# Shaping a minibinder against an oyster lipocalin-family protein

This site posed a mixed chemical problem: its strands and loops set greasy side chains among arginines and acidic residues, so a binder had to cover nonpolar surface while accommodating both kinds of charge. The target was a lipocalin/cytosolic fatty-acid binding domain-containing protein from oysters (Ostreidae), and the binder was a helical, 63-residue miniprotein. All structures and binding outcomes here were computed, not measured.

Target sequence: MGVPTLMFVFLVFCYIDKSLERNTGKHTGLDHNKLSGRWYLFMDNRSSTVRDNTFGDFEVESDGKLLNTLYRYFPDLQECRTSSLMFQPIRSDSSPEMAVEFEVIRRSTNDVLGTQKMLYIDDDSANGFVIMHQESNLMDTYLVVTRSKNPSDQKPAINAALIDLNLNPEIFYEKSANYGCETMTEQGFVF

Starting binder: MKLTEKEFEDLVDDYLSVNFFARSPDDLEAFAKALEKFGEDDERTRKYAEIMVKELEEILKER

Predicted complex (target, then binder):
Amino acid sequence: MGVPTLMFVFLVFCYIDKSLERNTGKHTGLDHNKLSGRWYLFMDNRSSTVRDNTFGDFEVESDGKLLNTLYRYFPDLQECRTSSLMFQPIRSDSSPEMAVEFEVIRRSTNDVLGTQKMLYIDDDSANGFVIMHQESNLMDTYLVVTRSKNPSDQKPAINAALIDLNLNPEIFYEKSANYGCETMTEQGFVF
Amino acid sequence: MKLTEKEFEDLVDDYLSVNFFARSPDDLEAFAKALEKFGEDDERTRKYAEIMVKELEEILKER
């Protein structure tokens, strides 16, 4: 790629930027609307099967809060289980709607379970992924969630993002992807 | 001992939350023992308890 090619791309971006009023979104933090919807748990840095067959839905609530509904399928029982969490923003130096760090609260008891921080987001609606850090009294856990149920094509980008965060991709374990809760939920089963 | 449906649902919800934020090893071990006891009289509860106890043991081994 030569200098003329880089100059052309640079001029096009500069020209578009001048002709469009796009800078409001560019000067804010993480837009929580980019987190909304369904994410599949692809991998974490634990060998346990505890996060197998799991996906979660984010709903944006008031004051920057996120409602998180977790769905786990248990294939040996052919049952779907759910749990409900509230992500409450931490550090209000910026707008709560732009926070990247949250207290995680179990909605059934209002117990604070710990904290979660969004370390990296690729917000593509079909192929995006998020790298998260969960802090607890016992251990730290890193999670990768994806928009796609089969993120094979995104693995190079995910691994590059992990390396940029100084995380070794080789300590991550891919989780089973039997998302039976989607079928059962769509058929009206409630657990 | 046999759980009511509500008691079982609350136990599973607590397990899913525990997986999200692990507690002390003593708390997890006590939780595992409670699951086994509740499973003594009910096959569905016993199957869940076996899965959960195995997974908790795996988590504790990685401390």

Each candidate was built on the best design so far, called the baseline, and compared with it.

## 1. Y48H, E62Y and R63I

Together, Y48H, E62Y and R63I yielded a binder predicted to grip the target less firmly. In binder helix 3, Tyr48 had packed against target Phe74, Leu77, Glu79 and Arg81 and hydrogen-bonded to Glu79. Histidine lost Glu79 and bonded to Arg81 instead. Binder Tyr62 kept hydrogen bonds to target Ser47 but lost one to Arg46, while Ile63 still touched target Leu138. No single mutation could be blamed, and none was kept.

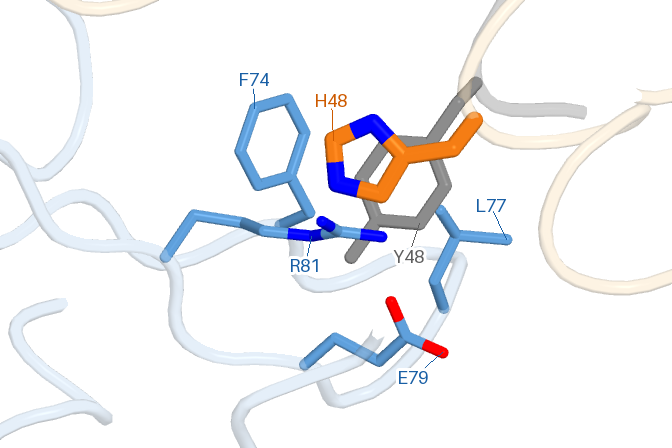
Y48H, with the old side chain in gray, the new one in orange, and target Phe74, Leu77, Glu79 and Arg81 in blue. The close-ups each come from a single predicted structure, whose polar contacts are dashed; the text goes by what most predictions agree on, which may be fewer bonds.

## 2. Y48E

Relative to the baseline, Y48E made a poorer predicted binder. Glutamate formed a salt bridge with target Arg81, but gave up the packing on Phe74 and put negative charge beside Glu79. The new ion pair apparently could not repay those costs.

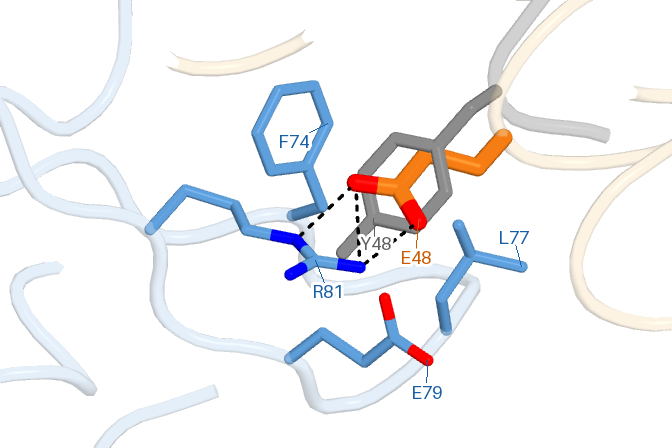
Y48E beside target Phe74, Leu77, Glu79 and Arg81.

## 3. Y48R

Y48R was expected to weaken binding greatly. No reliable bound arrangement emerged, so there were no new contacts to inspect. Losing the ring and bringing positive charge near target Arg81 were plausible causes.

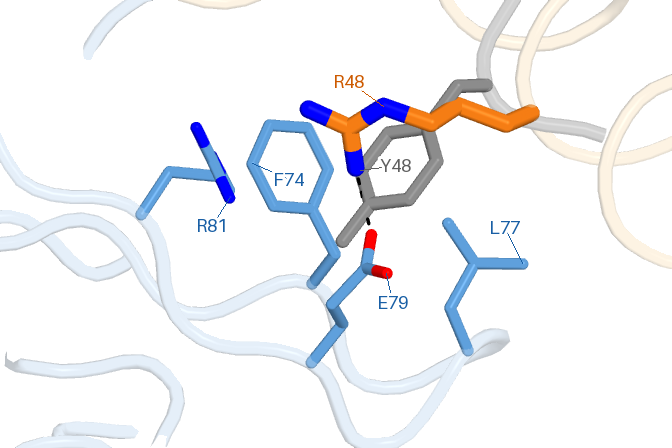
Y48R with target Phe74, Leu77, Glu79 and Arg81.

## 4. E9N

For E9N, the computed binding verdict was neutral. In binder helix 1, Glu9 had formed a salt bridge with target Arg81. Asparagine replaced it with hydrogen bonds to the same residue, seemingly an even trade. The baseline stayed unchanged.

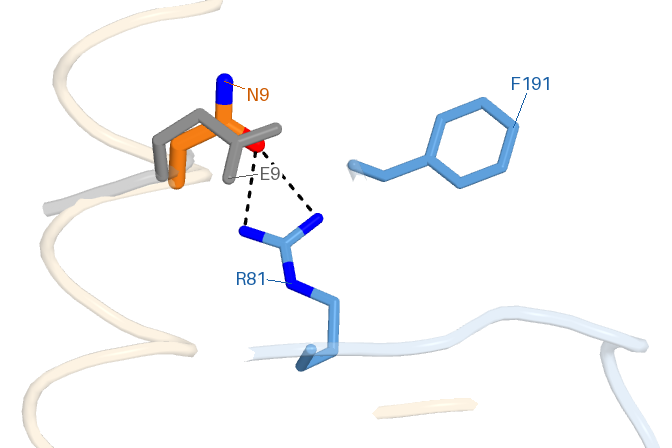
E9N near target Arg81 and Phe191.

## 5. V12Q

The V12Q variant was predicted to bind worse. Both valine and glutamine packed against target Arg81 from binder helix 1, so the contacts did not explain the loss. A compact nonpolar group may better suit the hydrocarbon stretch of arginine's side chain.

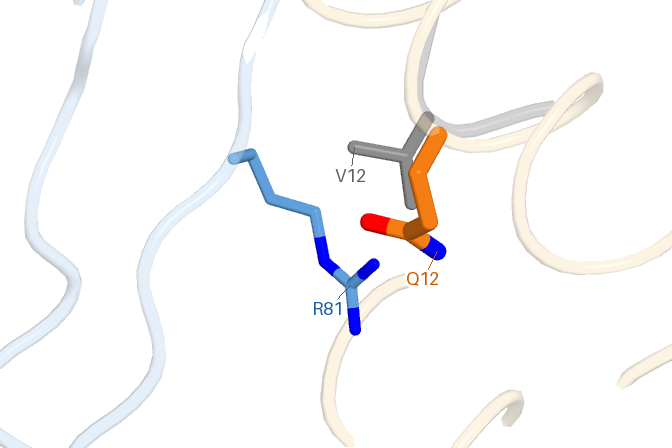
V12Q beside target Arg81.

## 6. R44N

R44N rendered the binder less potent in the prediction. Arg44, in binder helix 3, had packed against target Glu79 and formed a salt bridge with it, despite lying near the like-charged Arg81. Short, neutral asparagine only grazed Glu79, suggesting that the attraction had outweighed the repulsion.

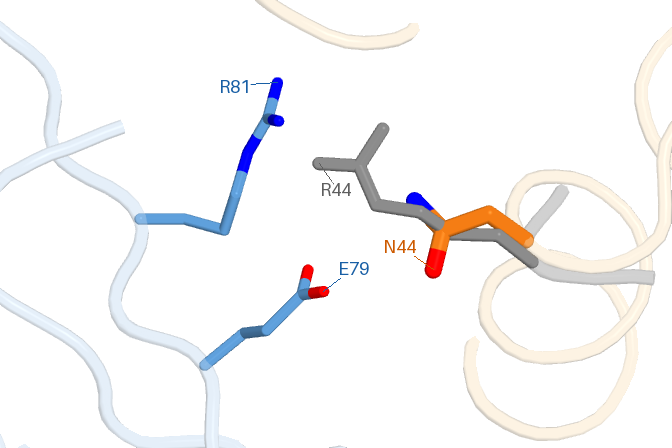
R44N with target Glu79 and Arg81.

## 7. R44I

R44I yielded a binder with a weaker predicted grip. Isoleucine hardly reached target Glu79, and its branched hydrocarbon offered no substitute for the salt bridge.

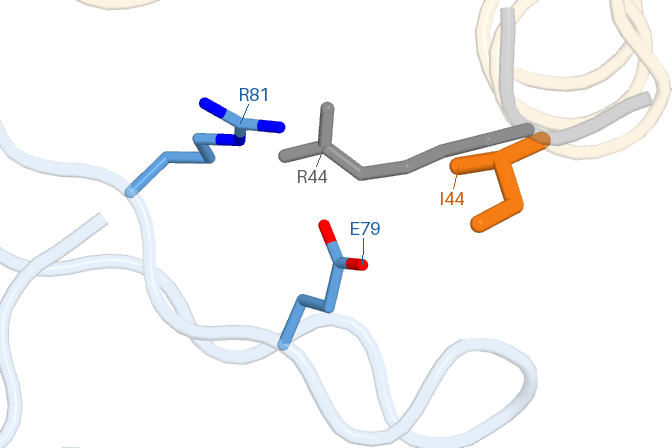
R44I near target Glu79 and Arg81.

## 8. R44L

Against the baseline, R44L made a poorer binder in the model. Leucine found a nonpolar partner in target Leu77, as did binder Ile51, but the pairing with Glu79 vanished. Extra hydrophobic contact seemed insufficient to replace it.

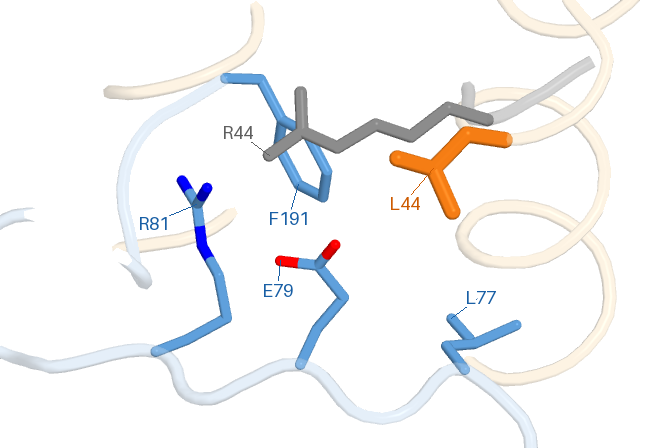
R44L among target Leu77, Glu79, Arg81 and Phe191.

## 9. R23G, R44A and I59V

The combination of R23G, R44A and I59V was expected to weaken binding sharply. Glycine in the binder's loop removed a positive charge near target Arg106, and Val59 in helix 3 preserved packing on target Val50. Ala44 lost the salt bridge to target Glu79, and binder Tyr48 let go of that residue too. This double loss plausibly mattered, although the mutations were not separated.

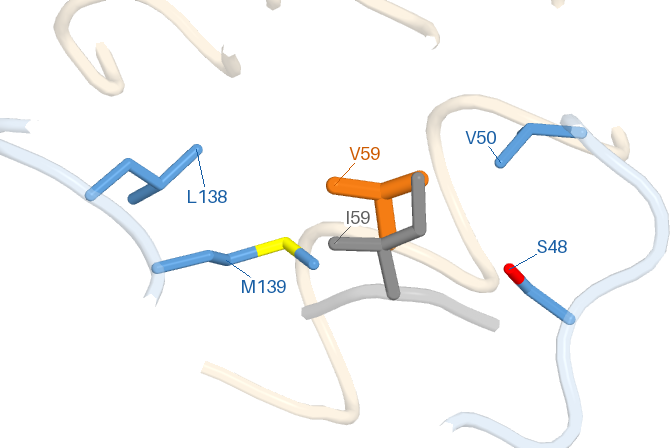
I59V with target Ser48, Val50, Leu138 and Met139.

## 10. Y48I, I59T and E62D

For Y48I, I59T and E62D, the predicted verdict was unfavorable. Binder Ile48 retained tyrosine's packing partners but could not hydrogen-bond to target Glu79. Binder Thr59 moved from target Val50 to Met139, and the shorter Asp62 gained a salt bridge with target Arg46 while losing its bonds to Ser47. Any of these changes could have contributed.

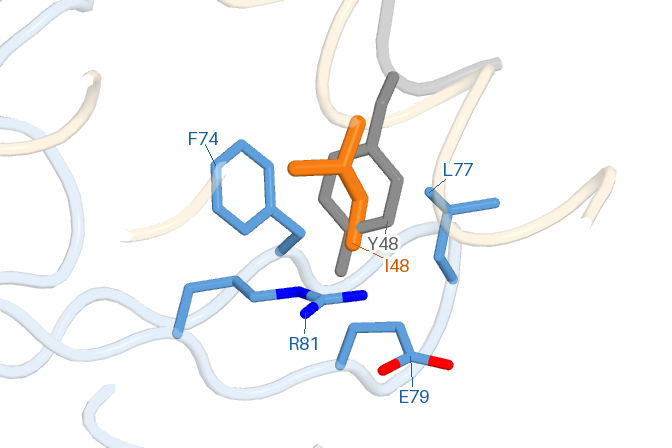
Y48I against target Phe74, Leu77, Glu79 and Arg81.

## 11. Y48F

The Y48F variant was modelled as binding worse. Phenylalanine still packed on target Phe74 and Leu77 but lost Glu79 and Arg81. Because only a hydroxyl had been removed, this was the clearest evidence that tyrosine's hydrogen bond helped hold the ring in place.

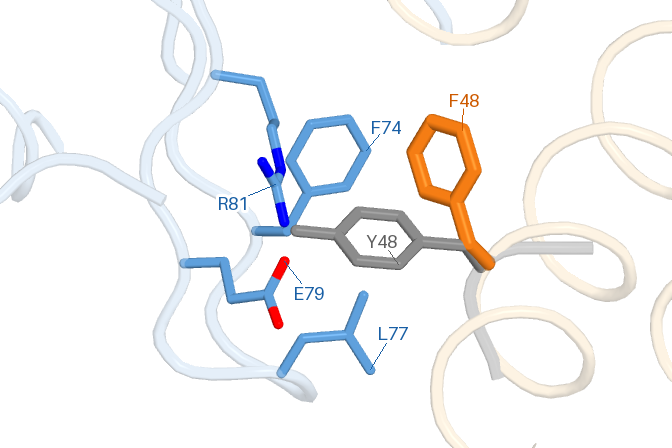
Y48F beside target Phe74, Leu77, Glu79 and Arg81.

## 12. P25E and K47R

P25E with K47R rendered the binder more potent in the prediction. Position 25, in binder helix 2, only brushed target Leu138 before and after. In helix 3, Arg47 packed on target Leu77 as lysine had, and binder Ile51 joined it there. These small contact changes did not clearly explain the gain. Both mutations entered the baseline.

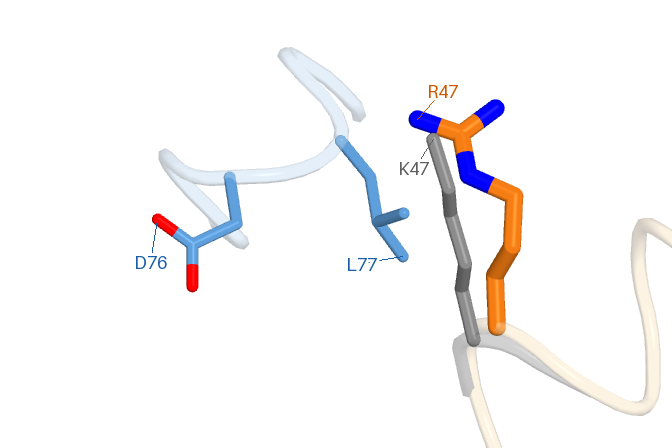
K47R near target Asp76 and Leu77.

## 13. Y15W

Y15W yielded a binder predicted to grip more firmly than the updated baseline. Tyr15 in binder helix 1 had packed on target Val50, yet tryptophan made no consistent target contact. Elsewhere, binder Asp13 exchanged a hydrogen bond to target Ser83 for a salt bridge with Arg81, and binder Phe20 gained packing on target Leu41. The larger ring may have acted indirectly by adjusting how the helix sat. It was carried forward.

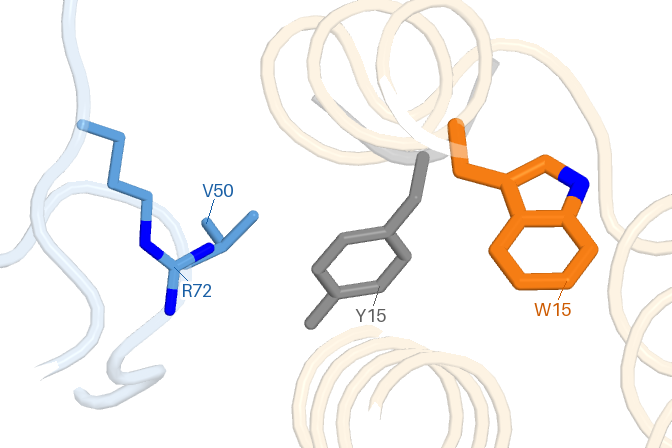
Y15W with target Val50 and Arg72.

## 14. E9N, R44K and R63S

Relative to that baseline, E9N, R44K and R63S made a better predicted binder. Binder Glu9 by then scarcely touched target Arg81, whereas asparagine hydrogen-bonded to it. Binder Lys44 preserved the salt bridge to target Glu79 without arginine's close approach to Arg81, plausibly easing repulsion. Terminal Ser63 still touched target Leu138. Binder Trp15 also came to pack on target Phe74, while binder Asp14 and Ser17 lost bonds to target Arg106.

E9N alone had been neutral in an earlier background, so no one mutation could take the credit. All three were kept.

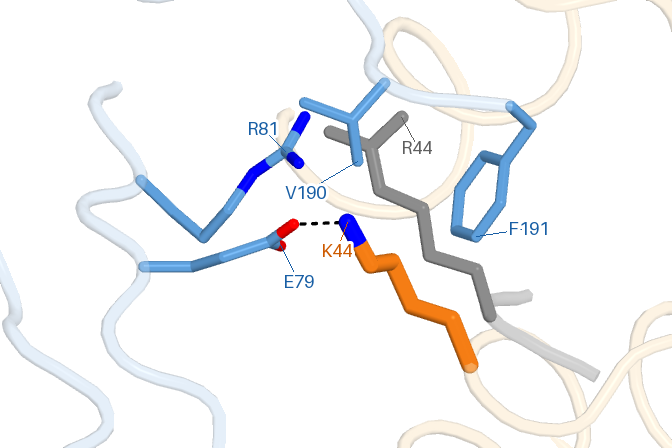
R44K among target Glu79, Arg81, Val190 and Phe191.

## 15. K6R, F20N and E55A

K6R, F20N and E55A were together expected to weaken binding severely, and no dependable complex was obtained. Binder Lys6 had lacked a stable target contact. Phe20 in helix 1, however, had packed against target Arg51, Leu70, Gln134 and Leu143, while Glu55 in helix 3 had hydrogen-bonded to target Thr49 and formed a salt bridge with Arg72. Removing both an aromatic anchor and an ion pair was the likely cause, though their shares were unknown.

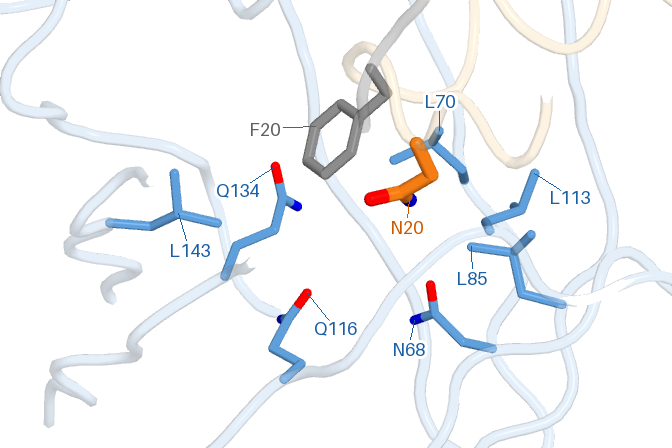
F20N, laid onto the earlier design's pose, with target residues including Leu70, Gln134 and Leu143.

## 16. E5K and V18F

For E5K with V18F, the computed verdict was strongly unfavorable. Both lay in binder helix 1. Lys5 lost glutamate's faint contact with target Phe191, and Phe18 grazed target Val50, where valine had brushed Arg106 and Leu113. The binder shifted, and its Asn9 and Val12 lost target Arg81. The bulky ring may have forced the move, but the charge reversal could not be excluded.

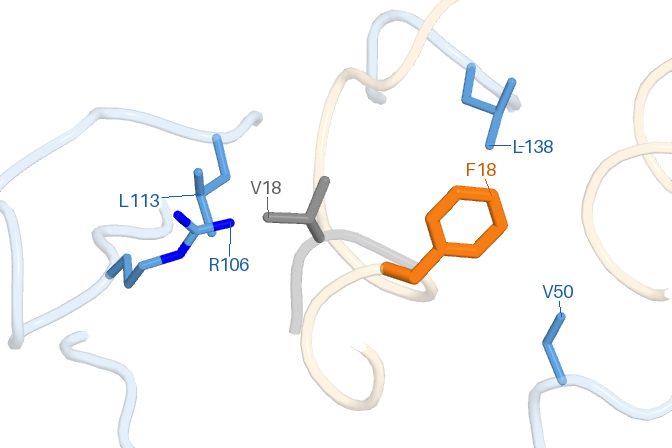
V18F among target Val50, Arg106, Leu113 and Leu138.

## What the target wanted

Candidate 14 was the best overall, carrying E9N, Y15W, P25E, R44K, K47R and R63S. It was predicted to bind far better than the start, with a confidently modelled interface.

Final binder: MKLTEKEFNDLVDDWLSVNFFARSEDDLEAFAKALEKFGEDDEKTRRYAEIMVKELEEILKES

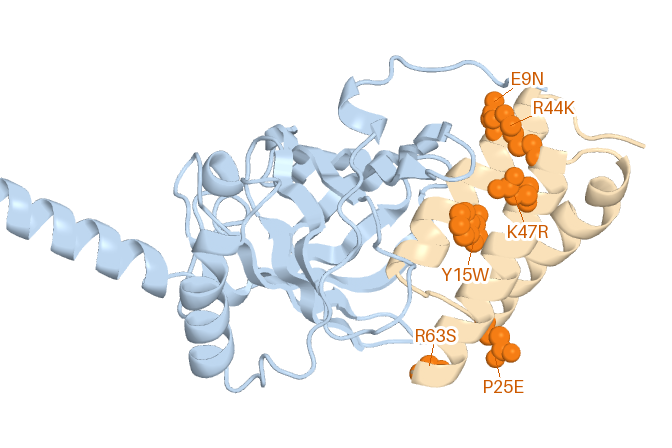
The final complex, with the target pale blue, the binder pale orange, and side chains that differ from the start as orange spheres.

The predictions most clearly favored two binder partners for target Glu79: tyrosine at 48, supplying both ring and hydroxyl, and a long, positive side chain at 44. Near target Arg81, they favored valine over glutamine at binder position 12 and accepted asparagine at 9. Tryptophan was preferred to tyrosine at 15.

The modelled interface also rested on binder Leu16, Phe20 and Phe21 packing against the target's strands, Ile59 covering target Val50, and Glu55 and Glu62 bonding to target Arg72 and Ser47, respectively. These positions were never tested singly.

The predictions argued against neutral residues at 44, any of the tested replacements for Tyr48, and stripping out Phe20 and Glu55 together. More tentatively, they discouraged pairing bulk at 18 with positive charge at 5.